Scientist: The target is a PhnB-like domain-containing protein: MQVQPYVFFNGRCEEALDYYCAKLGAQVTFKMRYKEAPPDPQNQPRPGLEEKIMHASVQMGSTGWMASDGHCDPAVGPMSGFSLSLTADDTASAEKYFNALADGGQVMMPFQPTFWSKGFGMVVDRFGLMWMVTLPEG

The starting binder is a nanobody: QVQLVESGGGLVRTGGSLRLSCAASGSLGSFYLTKWYRQAPGLQREWIATILFSGRVQYASSVEGRFTGSRENEETVYLYLNNLEPEDTAVYYCEVEEIFSANSYWGQGTQVTVSS

Predicted complex (target, then binder):
Amino acid sequence: MQVQPYVFFNGRCEEALDYYCAKLGAQVTFKMRYKEAPPDPQNQPRPGLEEKIMHASVQMGSTGWMASDGHCDPAVGPMSGFSLSLTADDTASAEKYFNALADGGQVMMPFQPTFWSKGFGMVVDRFGLMWMVTLPEG
Amino acid sequence: QVQLVESGGGLVRTGGSLRLSCAASGSLGSFYLTKWYRQAPGLQREWIATILFSGRVQYASSVEGRFTGSRENEETVYLYLNNLEPEDTAVYYCEVEEIFSANSYWGQGTQVTVSS
Repeated sequence: MQVQPYVFFNGRCEEALDYYCAKLGAQVTFKMRYKEAPPDPQNQPRPGLEEKIMHASVQMGSTGWMASDGHCDPAVGPMSGFSLSLTADDTASAEKYFNALADGGQVMMPFQPTFWSKGFGMVVDRFGLMWMVTLPEG
Repeated sequence: QVQLVESGGGLVRTGGSLRLSCAASGSLGSFYLTKWYRQAPGLQREWIATILFSGRVQYASSVEGRFTGSRENEETVYLYLNNLEPEDTAVYYCEVEEIFSANSYWGQGTQVTVSS
């Protein structure tokens, strides 16, 4: 049994993944647009989604997660109720990643020492995804 | 249940070429993709290429232009390794996953050794 995160960016998936590749060292190991999928009469995308991301696989360090644009339904509200936790190798990397996520985003907790970590911060990035940035137990 | 077997590894001199293959057995869905990874001793596993069910290939920048992937049929893909360097020495793995699924299947790997 395996569990992996799957994040719906609701139209901004490619922009988000490009940003994570540029700033967080992410690697997109698979990306497919709706227009690139084989024809499937039982699973037709809505018109206007042709260039949107139907599915992508993302590797960050030793772990992976998945993302797409989903159906781009305007009734779907902002992301809520979850976050991705990013453990950086050292303080310099953690600060770099936190600052990149904070740029154009909203800091929920500044990156700072806490009673449980030498560095911890919480931020909602410019794409609406909440992150925790932290350091290995030390 | 899917089983994967990589083959085609071996010892080759710098500048040489090899063809790796990944053969799948068992039932695969219609929307699966095959990825190639490699792992050198003491390093993390590195993604190299993804071969789509259409046969189109997506490459990591580290190997683009030197490595070429192809799909022979629904069960078999190849990875052509050209202009090999000692830094390409690693165990090469194939992995099959279905889109929208957390499930993935891994082969046991094939050793590629590049001598100077």

How does it sit on the target?

Colleague: Every complex here is modeled, so structures and binding outcomes alike are predictions, not measurements. Numbering runs sequentially along each chain, with no antibody scheme.

The nanobody covers a set of target strands. Its Leu33, Thr50, Leu52 and Ile99 surround target Phe30, while its Thr50 and Gln58 hydrogen-bond to the backbone of target Thr29 and Lys31. Binder Arg56 forms a salt bridge with target Glu36. In CDR3, Glu97 hydrogen-bonds to target Ser57, and Phe100 lies against target Tyr6, Met54 and His55.

Scientist: The first trial swaps binder isoleucine 99 to proline. What happens?

Colleague: Ile99 rests against target Phe30 and His55. The swap is expected to reduce affinity, so the starting design remains the incumbent. No reliable pose emerges, though proline's constrained backbone may distort CDR3.

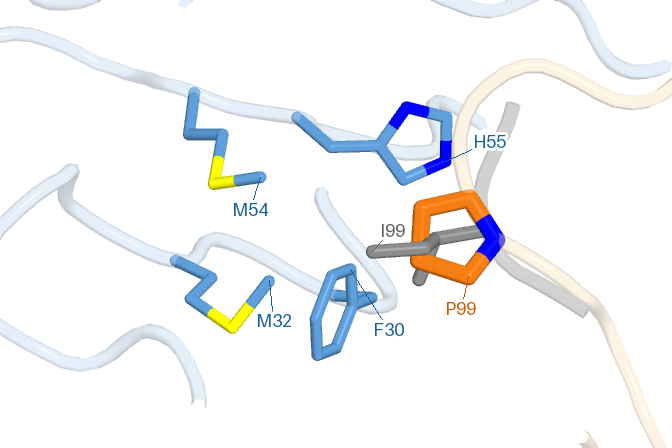
Isoleucine 99 to proline, with the old side chain gray, the new one orange, and target Phe30, Met32, Met54 and His55 blue. The close-ups each come from a single predicted structure, whose polar contacts are dashed; some don't hold up in repeat predictions, and the text doesn't count them.

Scientist: What about arginine 56 to leucine with glutamine 58 to asparagine, in CDR2?

Colleague: The originals bond to target Glu36 and the Lys31 backbone, respectively. The pair ranks far worse and is dropped, with no dependable placement on the target. Leucine cannot form a salt bridge, and asparagine may be too short to reach the backbone.

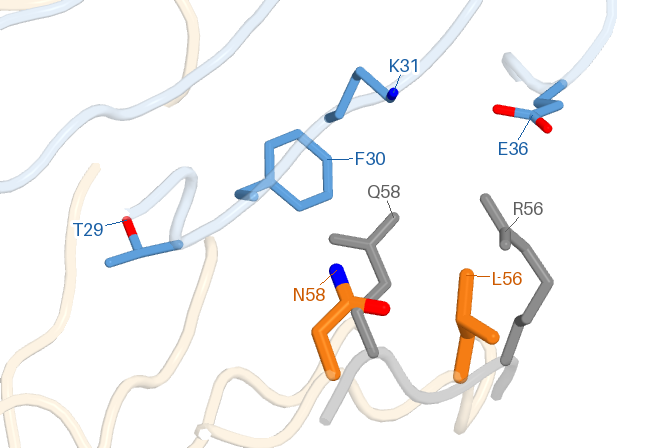
Arginine 56 to leucine and glutamine 58 to asparagine, near target Thr29, Phe30, Lys31 and Glu36.

Scientist: And glutamate 97 to aspartate with serine 101 to aspartate, in CDR3?

Colleague: Glu97 bonds to target Ser57, while Ser101 only grazes target Met66. Predicted binding is much weaker, and the incumbent stays. The pose is uncertain, but shorter reach at 97 or added negative charge at 101 could be responsible.

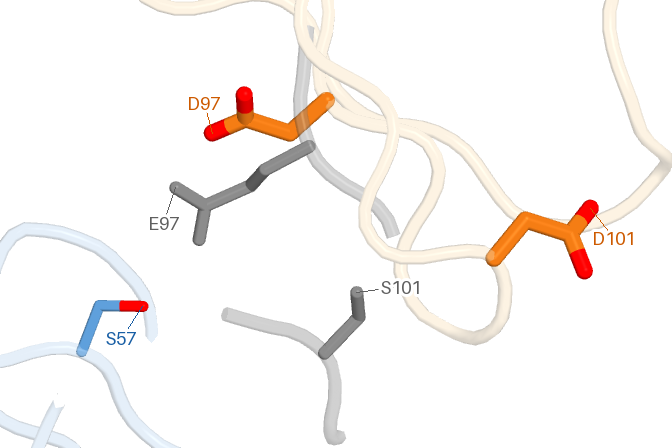
Glutamate 97 and serine 101 each to aspartate, with target Ser57.

Scientist: How does alanine 102 to glycine fare?

Colleague: This CDR3 alanine touches target Gln2. Glycine ranks better and joins the incumbent. Its backbone hydrogen-bonds to target Gln4, perhaps because losing the methyl group lets the loop settle differently. Elsewhere, binder Gln44 meets target Gly61, while contacts from binder Phe31, Leu52 and Phe100 to target Pro38, Met32 and Tyr6, respectively, disappear.

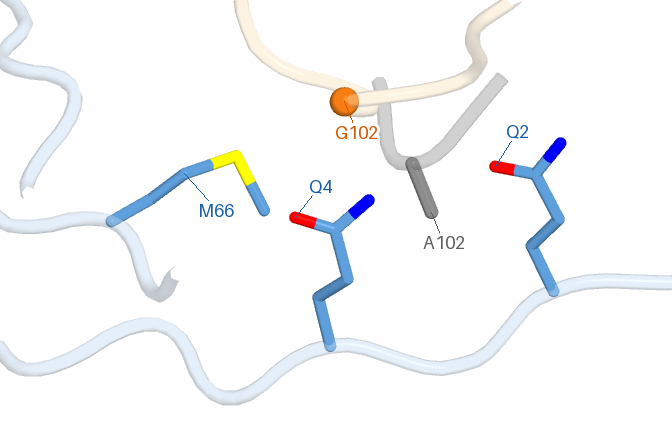
Alanine 102 to glycine, beside target Gln2, Gln4 and Met66.

Scientist: What of phenylalanine 53 to tyrosine with isoleucine 99 to methionine?

Colleague: In the incumbent, CDR2's Phe53 has no lasting contact, and Ile99 meets target Phe30 and His55. Together the swaps are expected to enhance affinity, and both are kept. Tyr53 reaches target Pro38, Met99 adds target Met32, and binder Phe100 regains target Tyr6. Flexible methionine may fit this largely nonpolar patch well, but neither swap is isolated.

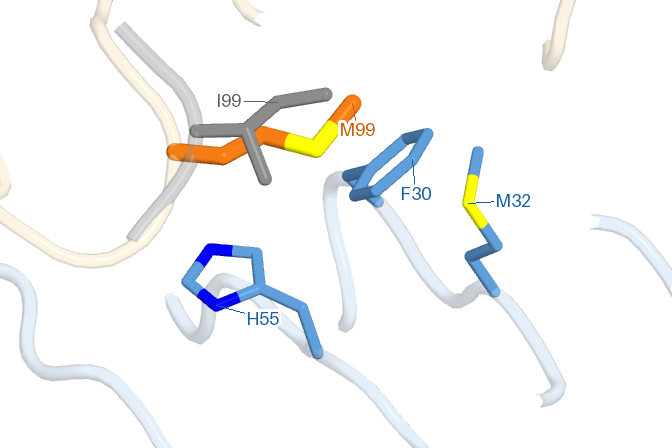
Isoleucine 99 to methionine, among target Phe30, Met32 and His55.

Scientist: Then threonine 50 to asparagine with glutamine 58 to arginine?

Colleague: These CDR2 residues bond to the backbone of target Thr29 and Lys31, and Gln58 also leans on target Phe30. The variant ranks far worse and is discarded. With no trustworthy pose, I can only infer that those bonds need particular side-chain lengths and shapes.

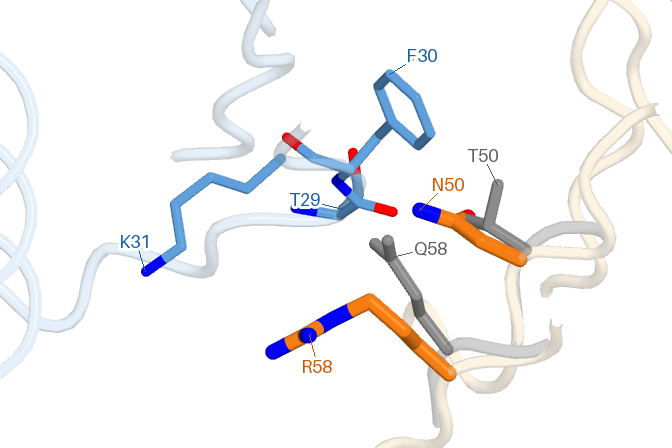
Threonine 50 to asparagine and glutamine 58 to arginine, laid onto the earlier design's pose beside target Thr29, Phe30 and Lys31.

Scientist: What comes of leucine 52 to alanine with asparagine 103 to arginine?

Colleague: Leu52 in CDR2 sits against target Phe30, and Asn103 in CDR3 just brushes target Gln2. Predicted binding is stronger, making this the incumbent. Ala52 hardly reaches Phe30, but Arg103 lies along Gln2. Binder Lys35 gains contact with target Thr29, and the Met99 backbone bonds to target His55. Either extra room at 52 or longer reach at 103 might help.

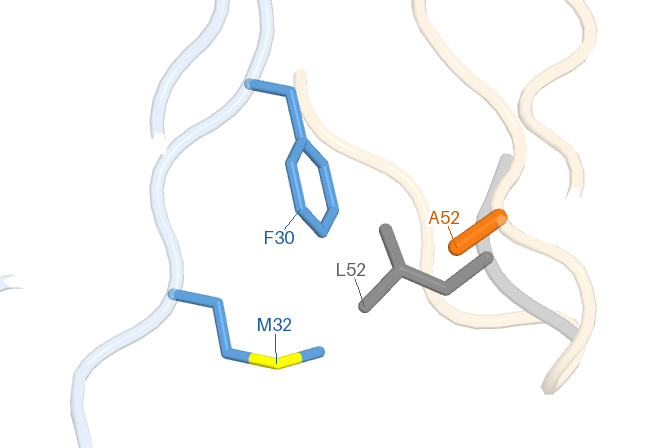
Leucine 52 to alanine, near target Phe30 and Met32.

Scientist: And threonine 50 to tyrosine with glutamine 58 to histidine?

Colleague: The originals still hold the target backbone at Thr29 and Lys31. This pair ranks worse and is not kept. Tyr50 covers target Thr29 and Phe30 and takes over the Lys31 bond, but His58 finds no stable partner, and binder Arg56 loses its salt bridge. One bulky ring seems a poor replacement for two well-placed polar groups.

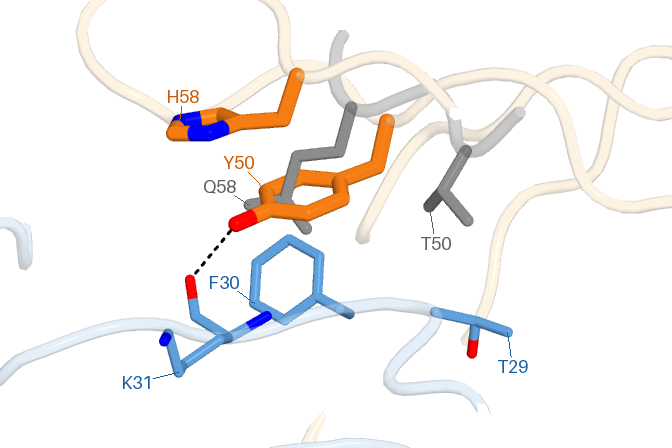
Threonine 50 to tyrosine and glutamine 58 to histidine, along target Thr29, Phe30 and Lys31.

Scientist: How about leucine 33 to valine with methionine 99 to threonine?

Colleague: Leu33 in CDR1 touches target Phe30, and Met99 spans target Phe30, Met32 and His55. Predicted binding is about the same, so the incumbent stands. Val33 retains Phe30, while Thr99 keeps only His55. A new bond from the binder's Phe100 backbone to His55 may offset the losses.

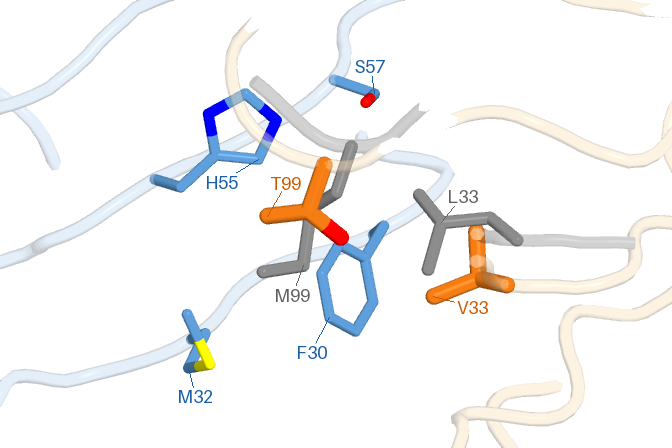
Leucine 33 to valine and methionine 99 to threonine, with target Phe30, Met32, His55 and Ser57.

Scientist: What does returning glycine 102 to alanine do?

Colleague: The glycine backbone bonds to target Gln4. Restoring alanine is expected to reduce affinity, so glycine stays. Ala102 touches target Gln2, Val3 and Gln4 but lacks that bond, and binder Met99 loses its backbone bond to target His55. The methyl group may nudge the loop away from a better arrangement.

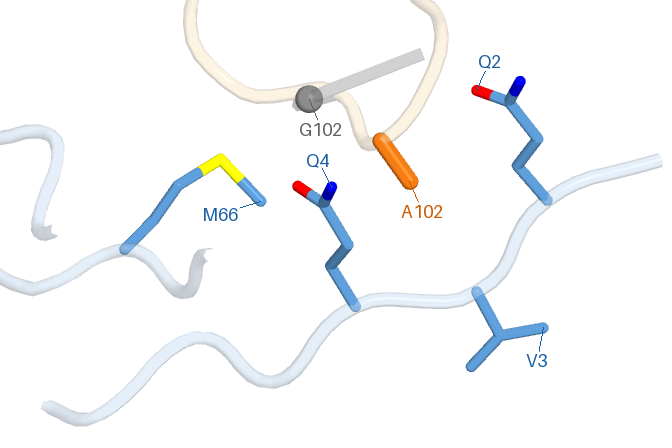
Glycine 102 to alanine, beside target Gln2, Val3, Gln4 and Met66.

Scientist: And returning tyrosine 53 to phenylalanine and methionine 99 to isoleucine?

Colleague: Tyr53 now rests on target Met32, and Met99 on target Phe30, Met32 and His55. The ranking is essentially unchanged, and the incumbent keeps tyrosine and methionine. Phe53 meets target Pro38, and Ile99 only His55. The pair's earlier advantage may depend on the surrounding residues; the contacts don't explain the tie.

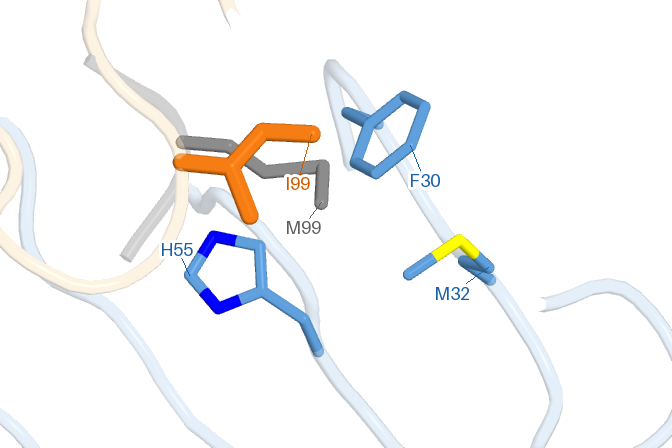
Methionine 99 to isoleucine, near target Phe30, Met32 and His55.

Scientist: What about arginine 56 to proline?

Colleague: Arg56 makes the salt bridge to target Glu36. Expected affinity hardly moves, and arginine is retained. Pro56 has no persistent contact, while binder Lys35 gains a bond to target Ser57 and Phe100 recovers target Tyr6. The bridge appears dispensable, which casts suspicion on Gln58's replacement in the earlier trial that changed both 56 and 58.

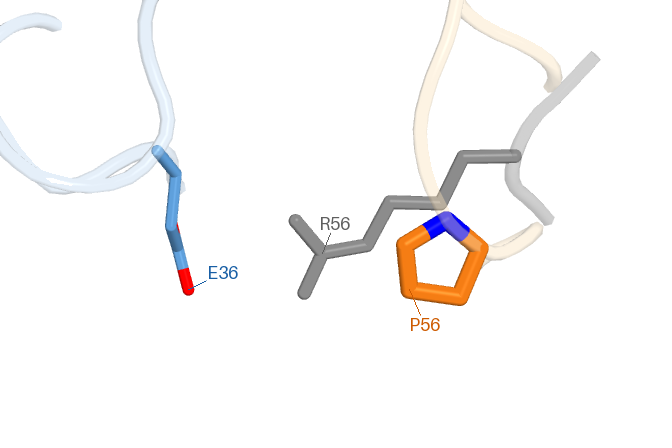
Arginine 56 to proline, with target Glu36.

Scientist: In CDR1, what follows from serine 30 to asparagine, phenylalanine 31 to tryptophan and leucine 33 to valine?

Colleague: Ser30 has no regular partner, Phe31 touches target Pro38, and Leu33 touches target Phe30. The trio ranks better and becomes the incumbent. Asn30 meets Pro38, Trp31 spreads across target Ala37, Pro38 and Met54, and Val33 keeps Phe30. Binder Tyr53 also bonds to the target's Glu36 backbone, and the Phe100 backbone replaces that of Met99 in bonding to target His55. Tryptophan's broader ring plausibly helps, although the credit belongs to the set.

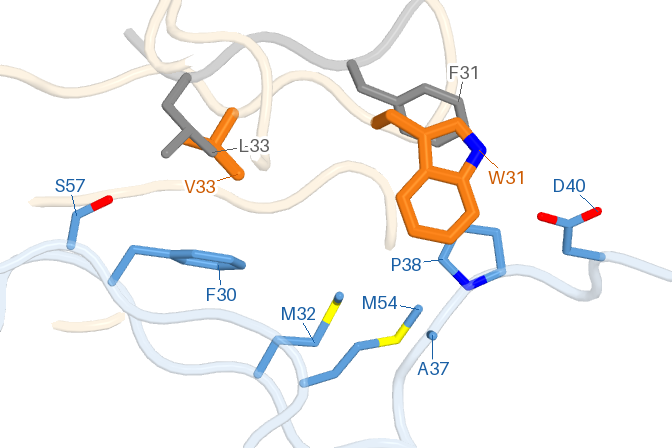
Phenylalanine 31 to tryptophan and leucine 33 to valine, with target residues including Phe30, Ala37, Pro38 and Met54.

Scientist: How does glutamine 58 to asparagine with glycine 102 to leucine compare?

Colleague: Gln58 touches target Phe30 and bonds to the Lys31 backbone, while Gly102 now only skims target Gln2, Gln4 and Met66. Predicted binding is far weaker, and neither swap is kept. Leu102 reaches target Tyr6 and Met66, but Asn58 scarcely meets the strand, and binder Phe100 loses its backbone bond. A shortened amide and a crowded loop could both contribute.

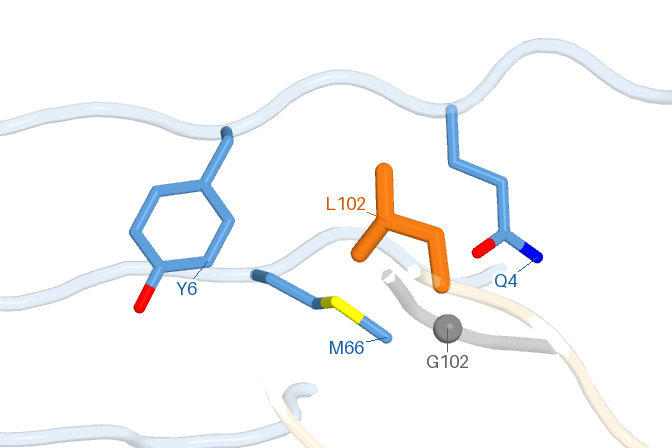
Glycine 102 to leucine, near target Gln4, Tyr6 and Met66.

Scientist: And glutamate 97 to aspartate, phenylalanine 100 to tryptophan and glycine 102 to serine?

Colleague: Glu97 bonds to target Ser57, Phe100 lies against target Tyr6, Met54 and His55, and Gly102 makes only glancing contact. These swaps are expected to reduce affinity greatly, so the incumbent holds. Trp100 bonds to Tyr6 and Ser102 to the target's Gln2 backbone, but Asp97 loses Ser57, and the backbone bond to His55 goes. The new bonds apparently cannot replace the old.

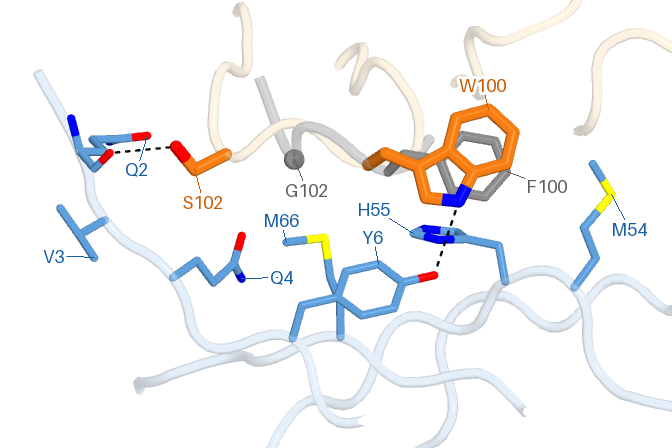
Phenylalanine 100 to tryptophan and glycine 102 to serine, with target residues including Gln2, Tyr6, Met54 and His55.

Scientist: What about tyrosine 53 to leucine with glycine 102 to tyrosine?

Colleague: Tyr53 bonds to the target's Glu36 backbone and covers Ala37 and Pro38, while Gly102 sits lightly by target Gln2, Gln4 and Met66. The variant ranks far worse and is set aside. Tyr102 touches Met66, but Leu53 disengages, and binder Asn30 and Trp31 lose target Pro38 and Met54, respectively. Losing the ring at 53 or adding bulk at 102 may shift the binder.

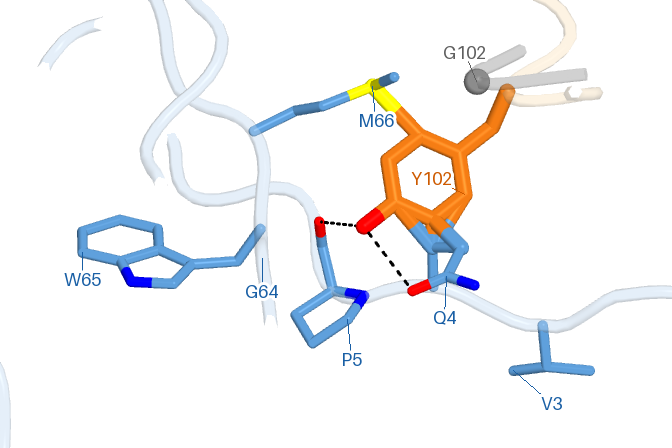
Glycine 102 to tyrosine, with target residues including Gln4, Pro5, Trp65 and Met66.

Scientist: Which design is best overall?

Colleague: The incumbent that gains the three CDR1 swaps: QVQLVESGGGLVRTGGSLRLSCAASGSLGNWYVTKWYRQAPGLQREWIATIAYSGRVQYASSVEGRFTGSRENEETVYLYLNNLEPEDTAVYYCEVEEMFSGRSYWGQGTQVTVSS

It carries Asn30, Trp31, Val33, Ala52, Tyr53, Met99, Gly102 and Arg103. It ranks far better than the start, and its interface is predicted with confidence.

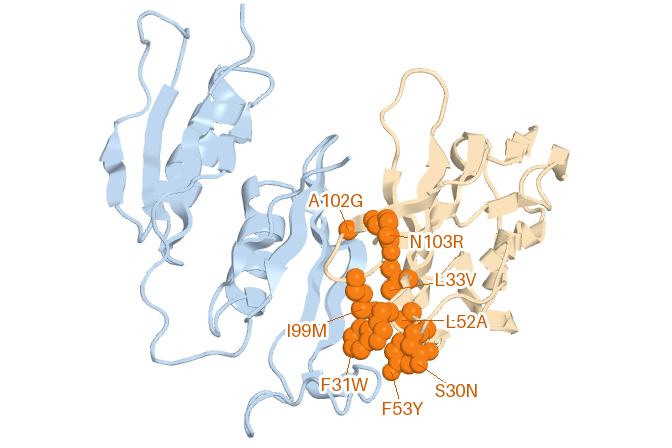
The final complex, with the target pale blue, the binder pale orange and side chains that differ from the start as orange spheres.

Scientist: So what does this target want from a binder?

Colleague: The predictions favor nonpolar contact around target Phe30, supplied by binder Val33, Ala52 and Met99, bordered by polar groups with suitable reach. Binder Thr50 and Gln58 bond to the strand's backbone, Glu97 bonds to target Ser57, and framework Lys35 and Trp47 meet target Thr29. They also favor aromatic rings, with binder Trp31 and Tyr53 over target Ala37 and Pro38, and Phe100 against target Tyr6, Met54 and His55.

At binder position 102 they prefer glycine: every side chain tried there accompanies a worse ranking, though only alanine is tested alone. They argue against proline at 99 and against replacing Thr50, Gln58 or Glu97, although those three only ever change alongside other residues. There is more freedom at 56, which tolerates losing its salt bridge, and at 99, where isoleucine and threonine both appear in designs that rank level with their incumbent.